# Editing a minibinder against a Paenibacillus DUF1641 domain-containing protein

Target sequence: MANKITLETIEQYQHQVERKLVTIKDVFDKEYEVEIDNVFVTSKIEKIHKEILEIIAEIHQQTDISEKEAMQILKLLPLLTIREFTDVPIPEKLSFIELVGIVIKLSDGGILEAVHKELPKKELRKIENNKDVNQQVMNAAGQLALVLTNK

Starting binder sequence: MMHQIDSILSQMVYVKPKQRKQTRKLEAAERNGDSQAIQNYYRNLVDIYHDQLMELLGELKELDGELKRS

Backbone model:
């Protein structure tokens, strides 16, 4: 028998996020415990999407970004997902270049990929299905690809 | 979708330094007055890497078309 939607039901979603505890390994086989949200709430998903679009706009205004740095655009969605839905300490309100620094460090340590692998797949698909974000990432990727084809 | 984009660009970023290395060798051979055979060897390598990069660009454009149709 299905439950009825009540005011208490509606209010609980701001407090409903339970976390699972997972163990990951870095590239040196050191173990770390990470808490991961079981459900990715819509308001945080929308926050992430908005931030990605703002960062892409920021990149268009800068002329001194290297090819290796620009490539890290592809890691922004994983990084911001980890920031919002885990206890990995990633600061808020960072510029693109500051986020790139964190992406590189977490990638070099194997942490970014190890944590991302543990994210709930159903919830991750919710965040990856934004056509506007996907199109803007593709546009940025295409610009980089054209530069790489220059002789 | 982002995984596929990442894979294509990662391959391009891997290939491009190899092309740049052969470009530098070609430029040195030109400065040194090396034989046309030597210069053509390096030029052919640069062209092979360019063709690989153009193929990867084509894959990215195909993926972009898929995104726009979805």
């Amino acid at each position: 028998m299905a439950n009825k939607i009540t005011l208490e039901t509606i209010e609980q979603y701001q407090h409903q996020v339970e976390r699972k505890l997972v163990t990951i390994k870095d590239v040196f086989d050191k173990e770390y415990e990470v808490e991961i949200d079981n459900v990715f709430v819509t308001s945080k998903i929308e926050k992430i999407h908005k931030e990605i679009l703002e960062i892409i706009a920021e990149i268009h205004q800068q002329t001194d970004i290297s090819e290796k740095e620009a490539m890290q655009i592809l890691k922004l969605l994983p990084l911001l997902t980890i920031r919002e839905f885990t206890d990995v300490p990633i600061p808020e309100k960072l510029s693109f270049i500051e986020l790139v620094g964190i992406v590189i460090k977490l990638s070099d340590g194997g942490i970014l990929e190890a944590v991302h692998k543990e994210l709930p797949k159903k919830e991750l698909r919710k965040i990856e299905n934004n056509k506007d974000v996907n199109q803007q990432v593709m546009n940025a990727a295409g610009q980089l690809a054209l530069v790489l084809t220059n002789k | 979708m982002m995984h596929q984009i990442d894979s294509i660009l990662s391959q391009m970023v891997y290939v491009k330094p190899k092309q740049r290395k052969q470009t530098r060798k070609l430029e040195a051979a030109e400065r040194n007055g090396d034989s046309q055979a030597i210069q053509n060897y390096y030029r052919n390598l640069v062209d092979i890497y360019h063709d690989q990069l153009m193929e990867l660009l084509g894959e990215l454009k195909e993926l972009d078309g898929e995104l726009k149709r979805s």

All structures here are computed, and every gain, loss or tie in binding is a prediction rather than a measurement.

## Ser10 to Ala

Q: The starting design is the first parent, meaning the best design so far. What happens when Ser10, in its first helix, becomes Ala?

A: The mutant is predicted to bind much worse. Ser10 only grazes the target's Met71, yet with Ala the model finds no reliable placement for the binder. Such a faint contact does not explain so large a loss. Ser10 stays.

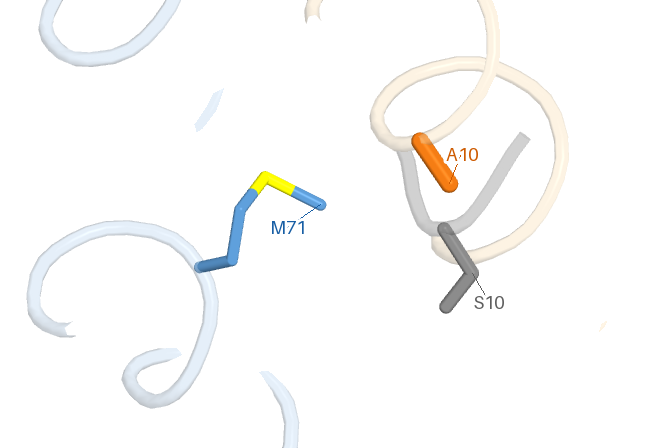
Ser10 to Ala beside the target's Met71, with the old side chain gray, the new one orange and target residues blue. Throughout, dashed lines are the polar contacts of just the one model drawn; the text counts only contacts that most of the models share.

## Val13 to Leu

Q: How does the binder fare with Val13 to Leu, in the first helix?

A: It is predicted to bind better. Val13 rests against the target's Met71, while Leu keeps that contact and also reaches Glu67 and Leu148. The longer nonpolar side chain probably fills the space between these target helices more fully. Elsewhere, the binder's Met2 trades the target's Leu77 for Asn134. This mutant becomes the parent.

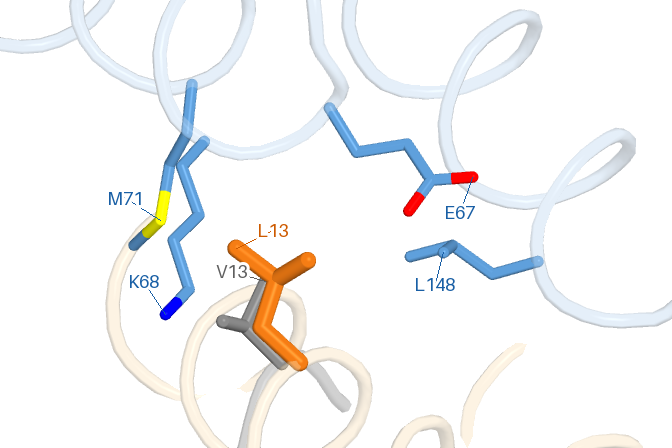
Val13 to Leu, with the target's Glu67, Lys68, Met71 and Leu148.

## Leu57 to Glu

Q: What is the effect of Leu57 to Glu, in the binder's second helix?

A: The predicted effect is strongly negative. Leu57 lies against the target's Ala145, Leu146 and Thr149, and the mutant has no dependable bound arrangement. This largely nonpolar patch probably cannot repay the cost of taking a charged group out of water. The edit is dropped.

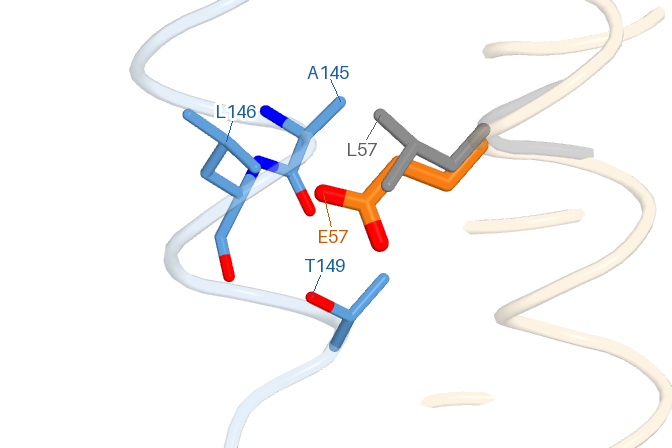
Leu57 to Glu, laid onto the parent's pose, with the target's Ala145, Leu146 and Thr149.

## Leu57 to Phe

Q: And if the binder's Leu57 becomes Phe?

A: This mutant is far less likely to bind, by the model. Leucine's fit against the target's Ala145, Leu146 and Thr149 gives way to an uncertain placement. Phe is hydrophobic too, so the site seems to need a particular shape, which a broad, rigid ring may lack. The parent is unchanged.

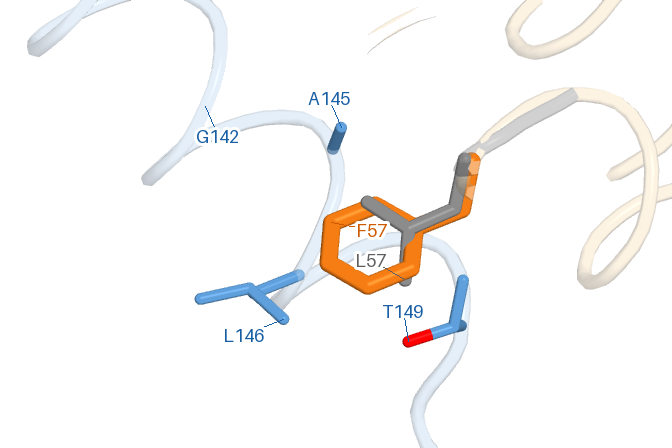
Leu57 to Phe, laid onto the parent's pose, with the target's Gly142, Ala145, Leu146 and Thr149.

## Leu57 to Tyr

Q: What does Tyr do in place of the binder's Leu57?

A: The edit is predicted to be very harmful. Tyr still meets the target's Ala145, Leu146 and Thr149, and the binder's Leu53 settles against Thr149. In the other binder helix, however, Asp6 loses the target's Leu74 and Lys75, and Met2 loses Asn134. The ring may fit only by disturbing how the whole binder sits. Leu57 is kept.

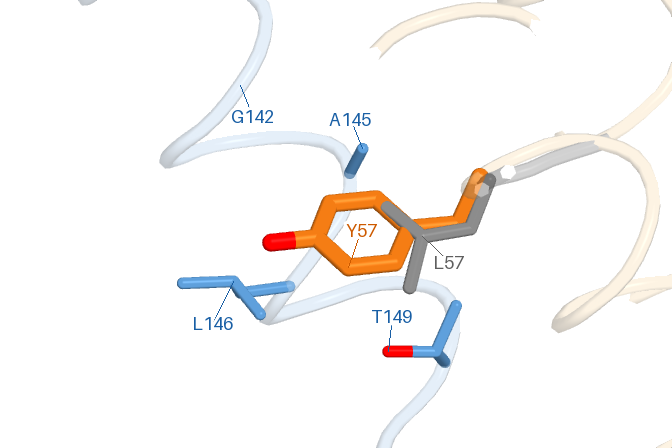
Leu57 to Tyr, with the target's Gly142, Ala145, Leu146 and Thr149.

## Asp6 to Gln

Q: What follows from Asp6 to Gln, early in the binder's first helix?

A: The mutant is predicted to bind worse. Asp6 touches the target's Leu74 and forms a salt bridge with Lys75. Neutral Gln keeps only the Leu74 contact, and the binder's Leu9 leaves the target's Met71. The likely cost is giving up a charge pair with nothing in return. The edit is not carried forward.

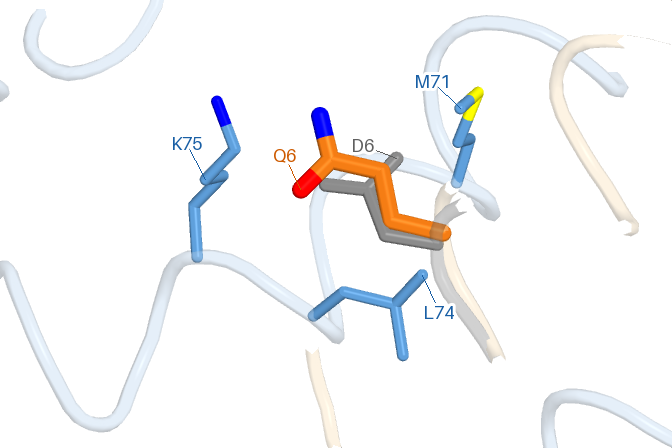
Asp6 to Gln, with the target's Met71, Leu74 and Lys75.

## Met2 to Leu

Q: How does Met2 to Leu, at the start of the binder's first helix, turn out?

A: The predicted effect is negative. Met2 lies against the target's Asn134 and Val137, whereas Leu meets Leu77 and Val137. The binder's Leu67 also loses the target's Met138. Methionine's flexible, unbranched chain may suit this spot better, though the contacts leave the cause unclear. Met2 remains.

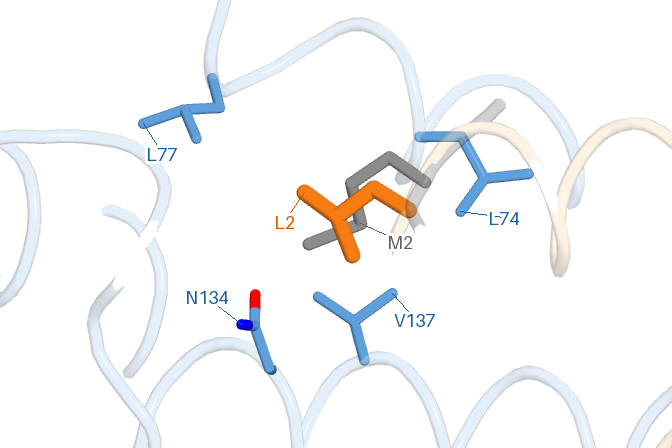
Met2 to Leu, with the target's Leu74, Leu77, Asn134 and Val137.

## Lys16 to Leu

Q: What happens when Lys16, in the binder's first helix, becomes Leu?

A: Binding is predicted to be much worse. Lys16 leans on the target's Leu148 and hydrogen-bonds to the backbone of Leu148 and Asn150, where a target helix ends. Lysine's amino group suits the exposed carbonyls at a helix end, and leucine's side chain cannot bond to them. That may be why the model cannot place this mutant with confidence. The parent stands.

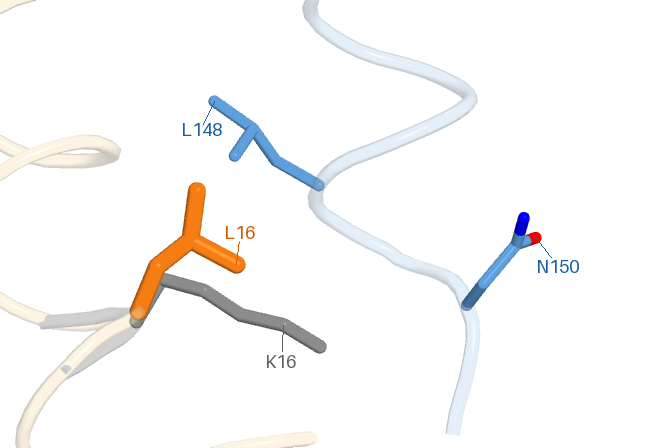
Lys16 to Leu, laid onto the parent's pose, with the target's Leu148 and Asn150.

## Leu9 to Phe

Q: What is the result of Leu9 to Phe, in the binder's first helix?

A: By the model, the mutant is much less likely to bind. Leu9 nestles among the target's Met71, Ala141, Leu144 and Ala145. Phe keeps these and adds Leu148, but the binder's Asp6 comes away from the target's Leu74. The ring may crowd a site that leucine already fills, so touching more residues need not mean a better fit. Leu9 stays.

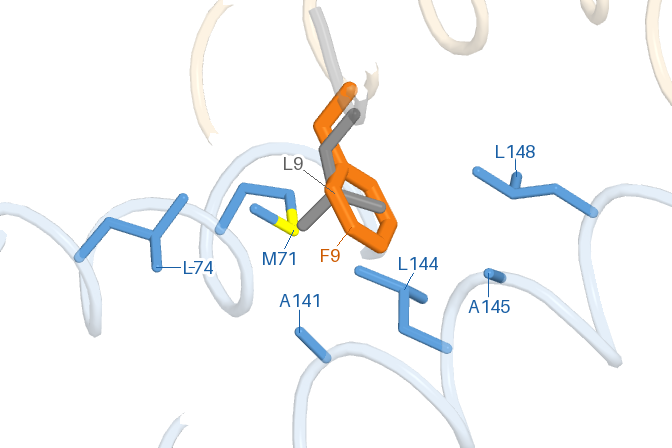
Leu9 to Phe, with the target's Met71, Leu74, Ala141, Leu144, Ala145 and Leu148.

## Leu53 to Phe

Q: In the binder's second helix, what does Leu53 to Phe do?

A: Its predicted effect is strongly negative. Leu53 just brushes the target's Leu148 and Thr149, and Phe presses against both. Meanwhile the binder's Leu9 loses the target's Ala145, Met12 loses Leu148, and Met2 moves from Asn134 to Leu77. The added bulk appears to come at the expense of the first helix's packing. The edit is set aside.

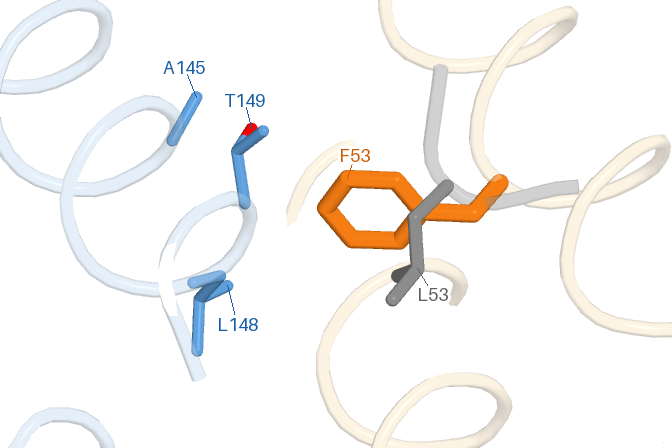
Leu53 to Phe, with the target's Ala145, Leu148 and Thr149.

## Ser10 to Asp

Q: How does the binder respond when Ser10, in its first helix, becomes Asp?

A: It is predicted to bind far worse. Serine's light touch on the target's Met71 disappears, and Asp finds no lasting partner. Since both Ala and Asp fare badly, charge alone is an unlikely explanation. Serine's small size and hydroxyl may matter together, but these contacts do not show how. Ser10 is retained.

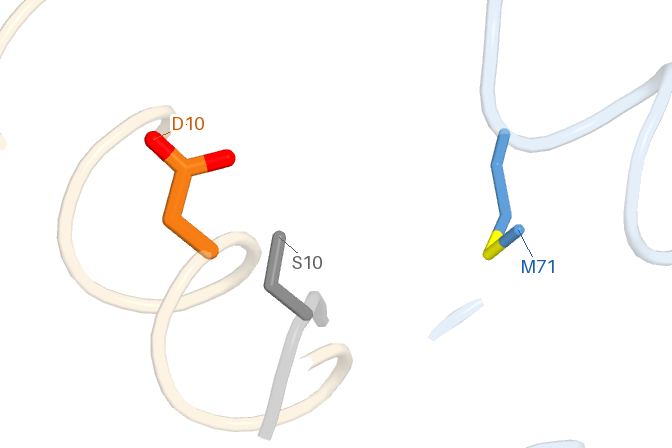
Ser10 to Asp, with the target's Met71.

## Ala37 to Glu

Q: What comes of Ala37 to Glu, in the binder's second helix?

A: The edit is predicted to be harmless, with no clear benefit. Neither residue makes sustained contact with the target, which probably explains why a charge is tolerated. The binder's Leu9 loses the target's Met71 without evident cost. The parent keeps Ala37.

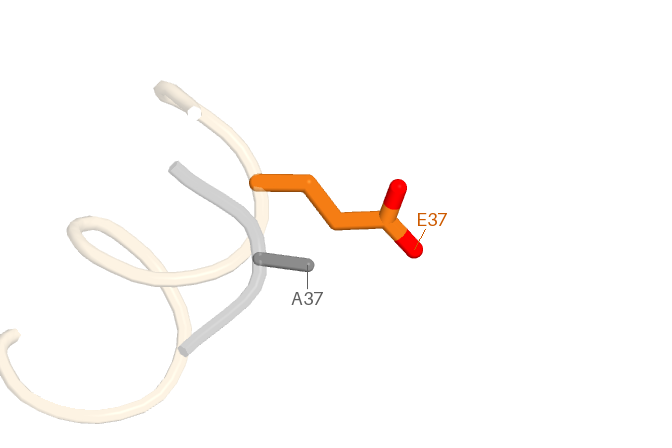
Ala37 to Glu, with no target residue near enough to be drawn.

## Met12 to Tyr

Q: What if Met12, in the binder's first helix, becomes Tyr?

A: The mutant is predicted to bind much worse. Met12 lies across the target's Ala145 and Leu148, and with Tyr no trustworthy complex emerges. A pliable methionine can probably follow this nonpolar surface in a way that a stiff ring with a polar tip cannot. Met12 stays.

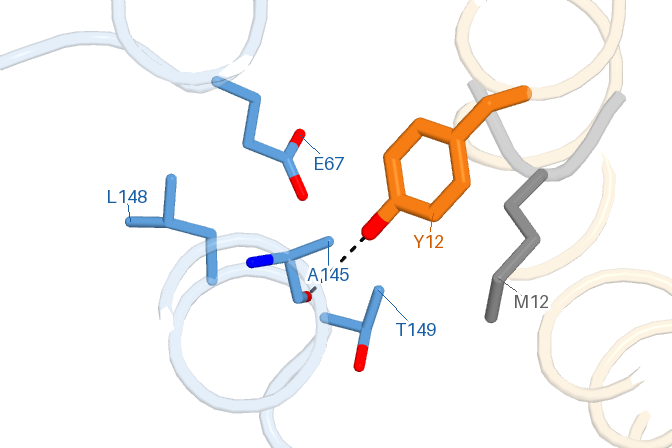
Met12 to Tyr, with the target's Glu67, Ala145, Leu148 and Thr149.

## Leu53 to Ile

Q: How does Ile fare in place of Leu53, in the binder's second helix?

A: The swap is predicted to be very harmful. Leucine skims the target's Leu148 and Thr149, while Ile rests on Thr149 alone. The binder's Lys16 shifts a backbone hydrogen bond from the target's Leu148 to Thr149, Leu9 loses Leu144, and Met2 exchanges Asn134 for Leu77. Both Ile and Phe unsettle the first helix, suggesting that leucine's shape helps position it. The parent is unchanged.

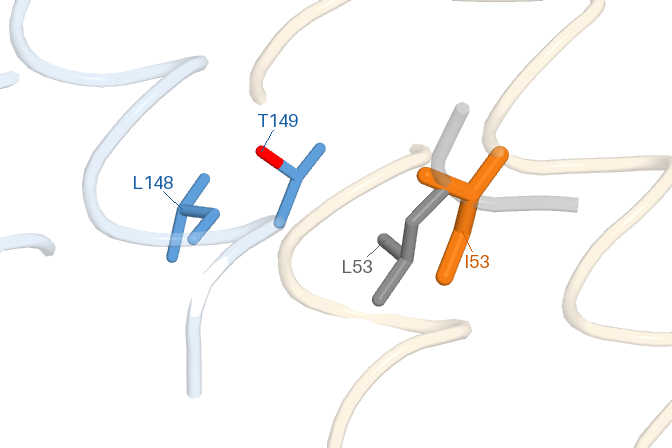
Leu53 to Ile, with the target's Leu148 and Thr149.

## Leu63 to Ser

Q: What is the outcome of Leu63 to Ser, late in the binder's second helix?

A: The model makes this mutant far less likely to bind. Leu63 has only marginal contact with the target's Met138, and Ser has no persistent contact. Nearby, the binder's Asp64 loses its hydrogen bond to the target's Gln135, and Leu67 loses Asn134 and Gln135. Leucine may brace this end of the helix, a job a small polar residue would do poorly. Leu63 is kept.

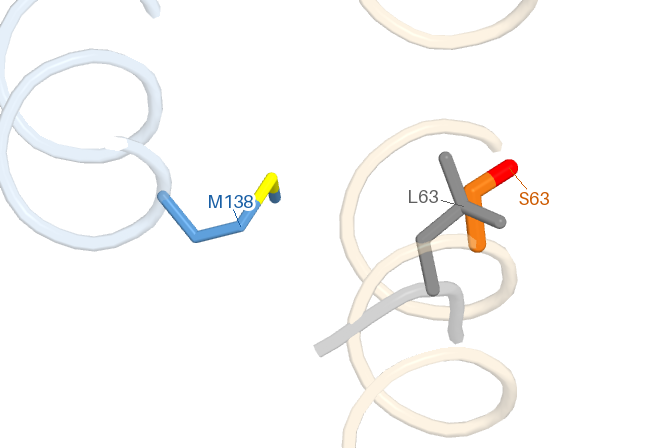
Leu63 to Ser, with the target's Met138.

## Arg20 to Tyr

Q: What does Arg20 to Tyr, in the binder's first helix, do?

A: The mutant is predicted to bind worse. Arg20 forms a salt bridge with the target's Glu67, whereas Tyr holds no regular contact with the target. The binder's Met2 also switches from the target's Asn134 to Leu77. Losing the charge pair without new packing is the probable cause. Arg20 remains.

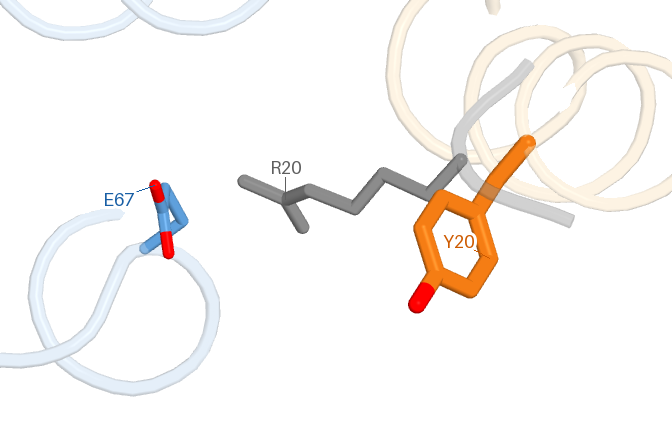
Arg20 to Tyr, with the target's Glu67.

## Asp6 to Leu

Q: What happens when Asp6, in the binder's first helix, becomes Leu?

A: The mutant is predicted to bind much better. Asp6's contact with the target's Leu74 and salt bridge to Lys75 are gone, the binder shifts on the target, and Leu6 sits against Ile52. The binder's Met2 leaves the target's Asn134 and gains His49 and Ile52, while the backbone of Met1 hydrogen-bonds to Glu128. The binder's Ile5 and Leu9 give up the target's Leu74 and Met71, respectively.

Gln also removed the salt bridge, but it is polar and gained nothing. Leu seems to more than repay the loss by reaching a new hydrophobic surface. This mutant becomes the parent, carrying Leu13 with it.

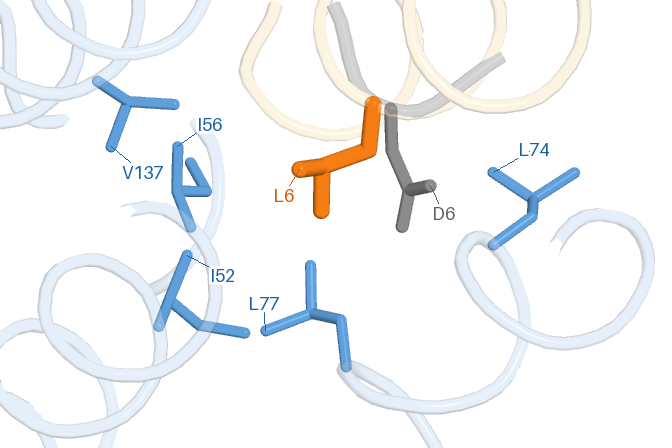
Asp6 to Leu, with the old binder laid onto the new pose and the target's Ile52, Ile56, Leu74, Leu77 and Val137.

## Ser7 to Asp

Q: What is the effect of Ser7 to Asp, in the binder's first helix?

A: The predicted effect is about neutral. Ser7 grazes the target's Leu74 and Asp lies more firmly against it, while the binder's Met2 loses the target's His49. These changes may offset each other, or both may be minor. The parent keeps Ser7.

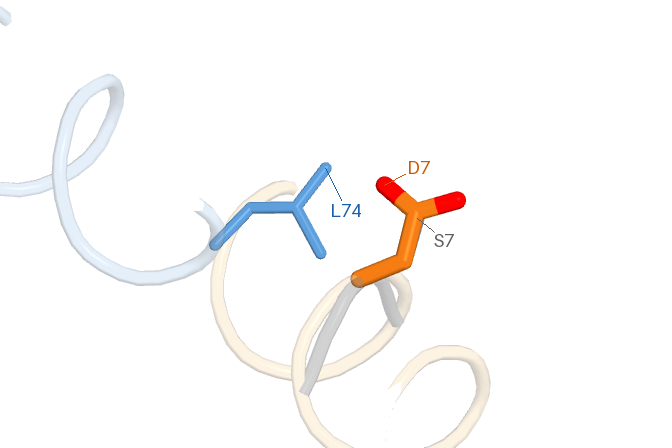
Ser7 to Asp, with the target's Leu74.

## The final design

The best design combines Val13 to Leu with Asp6 to Leu. It is predicted to bind much better than the starting design, and its interface is modelled with confidence.

Final binder sequence: MMHQILSILSQMLYVKPKQRKQTRKLEAAERNGDSQAIQNYYRNLVDIYHDQLMELLGELKELDGELKRS

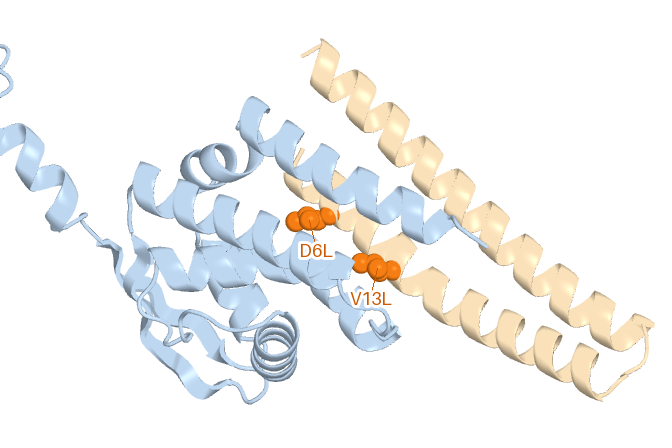
The whole final complex, with the target pale blue, the binder pale orange and the side chains that differ from the start as orange spheres.

## What this target wants from a binder

The predictions favor a first helix lined with aliphatic or flexible nonpolar side chains. In the final model, the binder's Leu6 meets the target's Ile52, Leu9 meets Ile56, Ala141 and Leu144, and Leu13 meets Ile59, Ile73 and Leu148. Methionine is preferred at binder position 2, against the target's His49, Ile52, Leu77 and Val137, and at position 12, against Ala145 and Leu148.

In the second helix they favor leucine at position 57, against the target's Leu146 and Thr149, and at positions 53 and 63, which seem to support neighboring contacts.

Polar groups are favored where they have partners. The binder's Lys16 bonds to the target backbone at Leu148 and Asn150, and in the shifted pose Ser10 and Arg20 bond to the backbone of Ala70 and Thr63, respectively. The binder's Asp47 and Asp64 pair with the target's Lys151 and Gln135, though neither was edited.

Most of these preferences were tested before the pose shifted, so they may not all transfer. With that limit, the predictions argue against aromatic rings at binder positions 9, 12, 20, 53 and 57, Ile at 53, Glu at 57, Ser at 63, Leu at 2 or 16, and Ala or Asp at 10. At position 6, they favor hydrophobic leucine over either polar Gln or the salt-bridging Asp.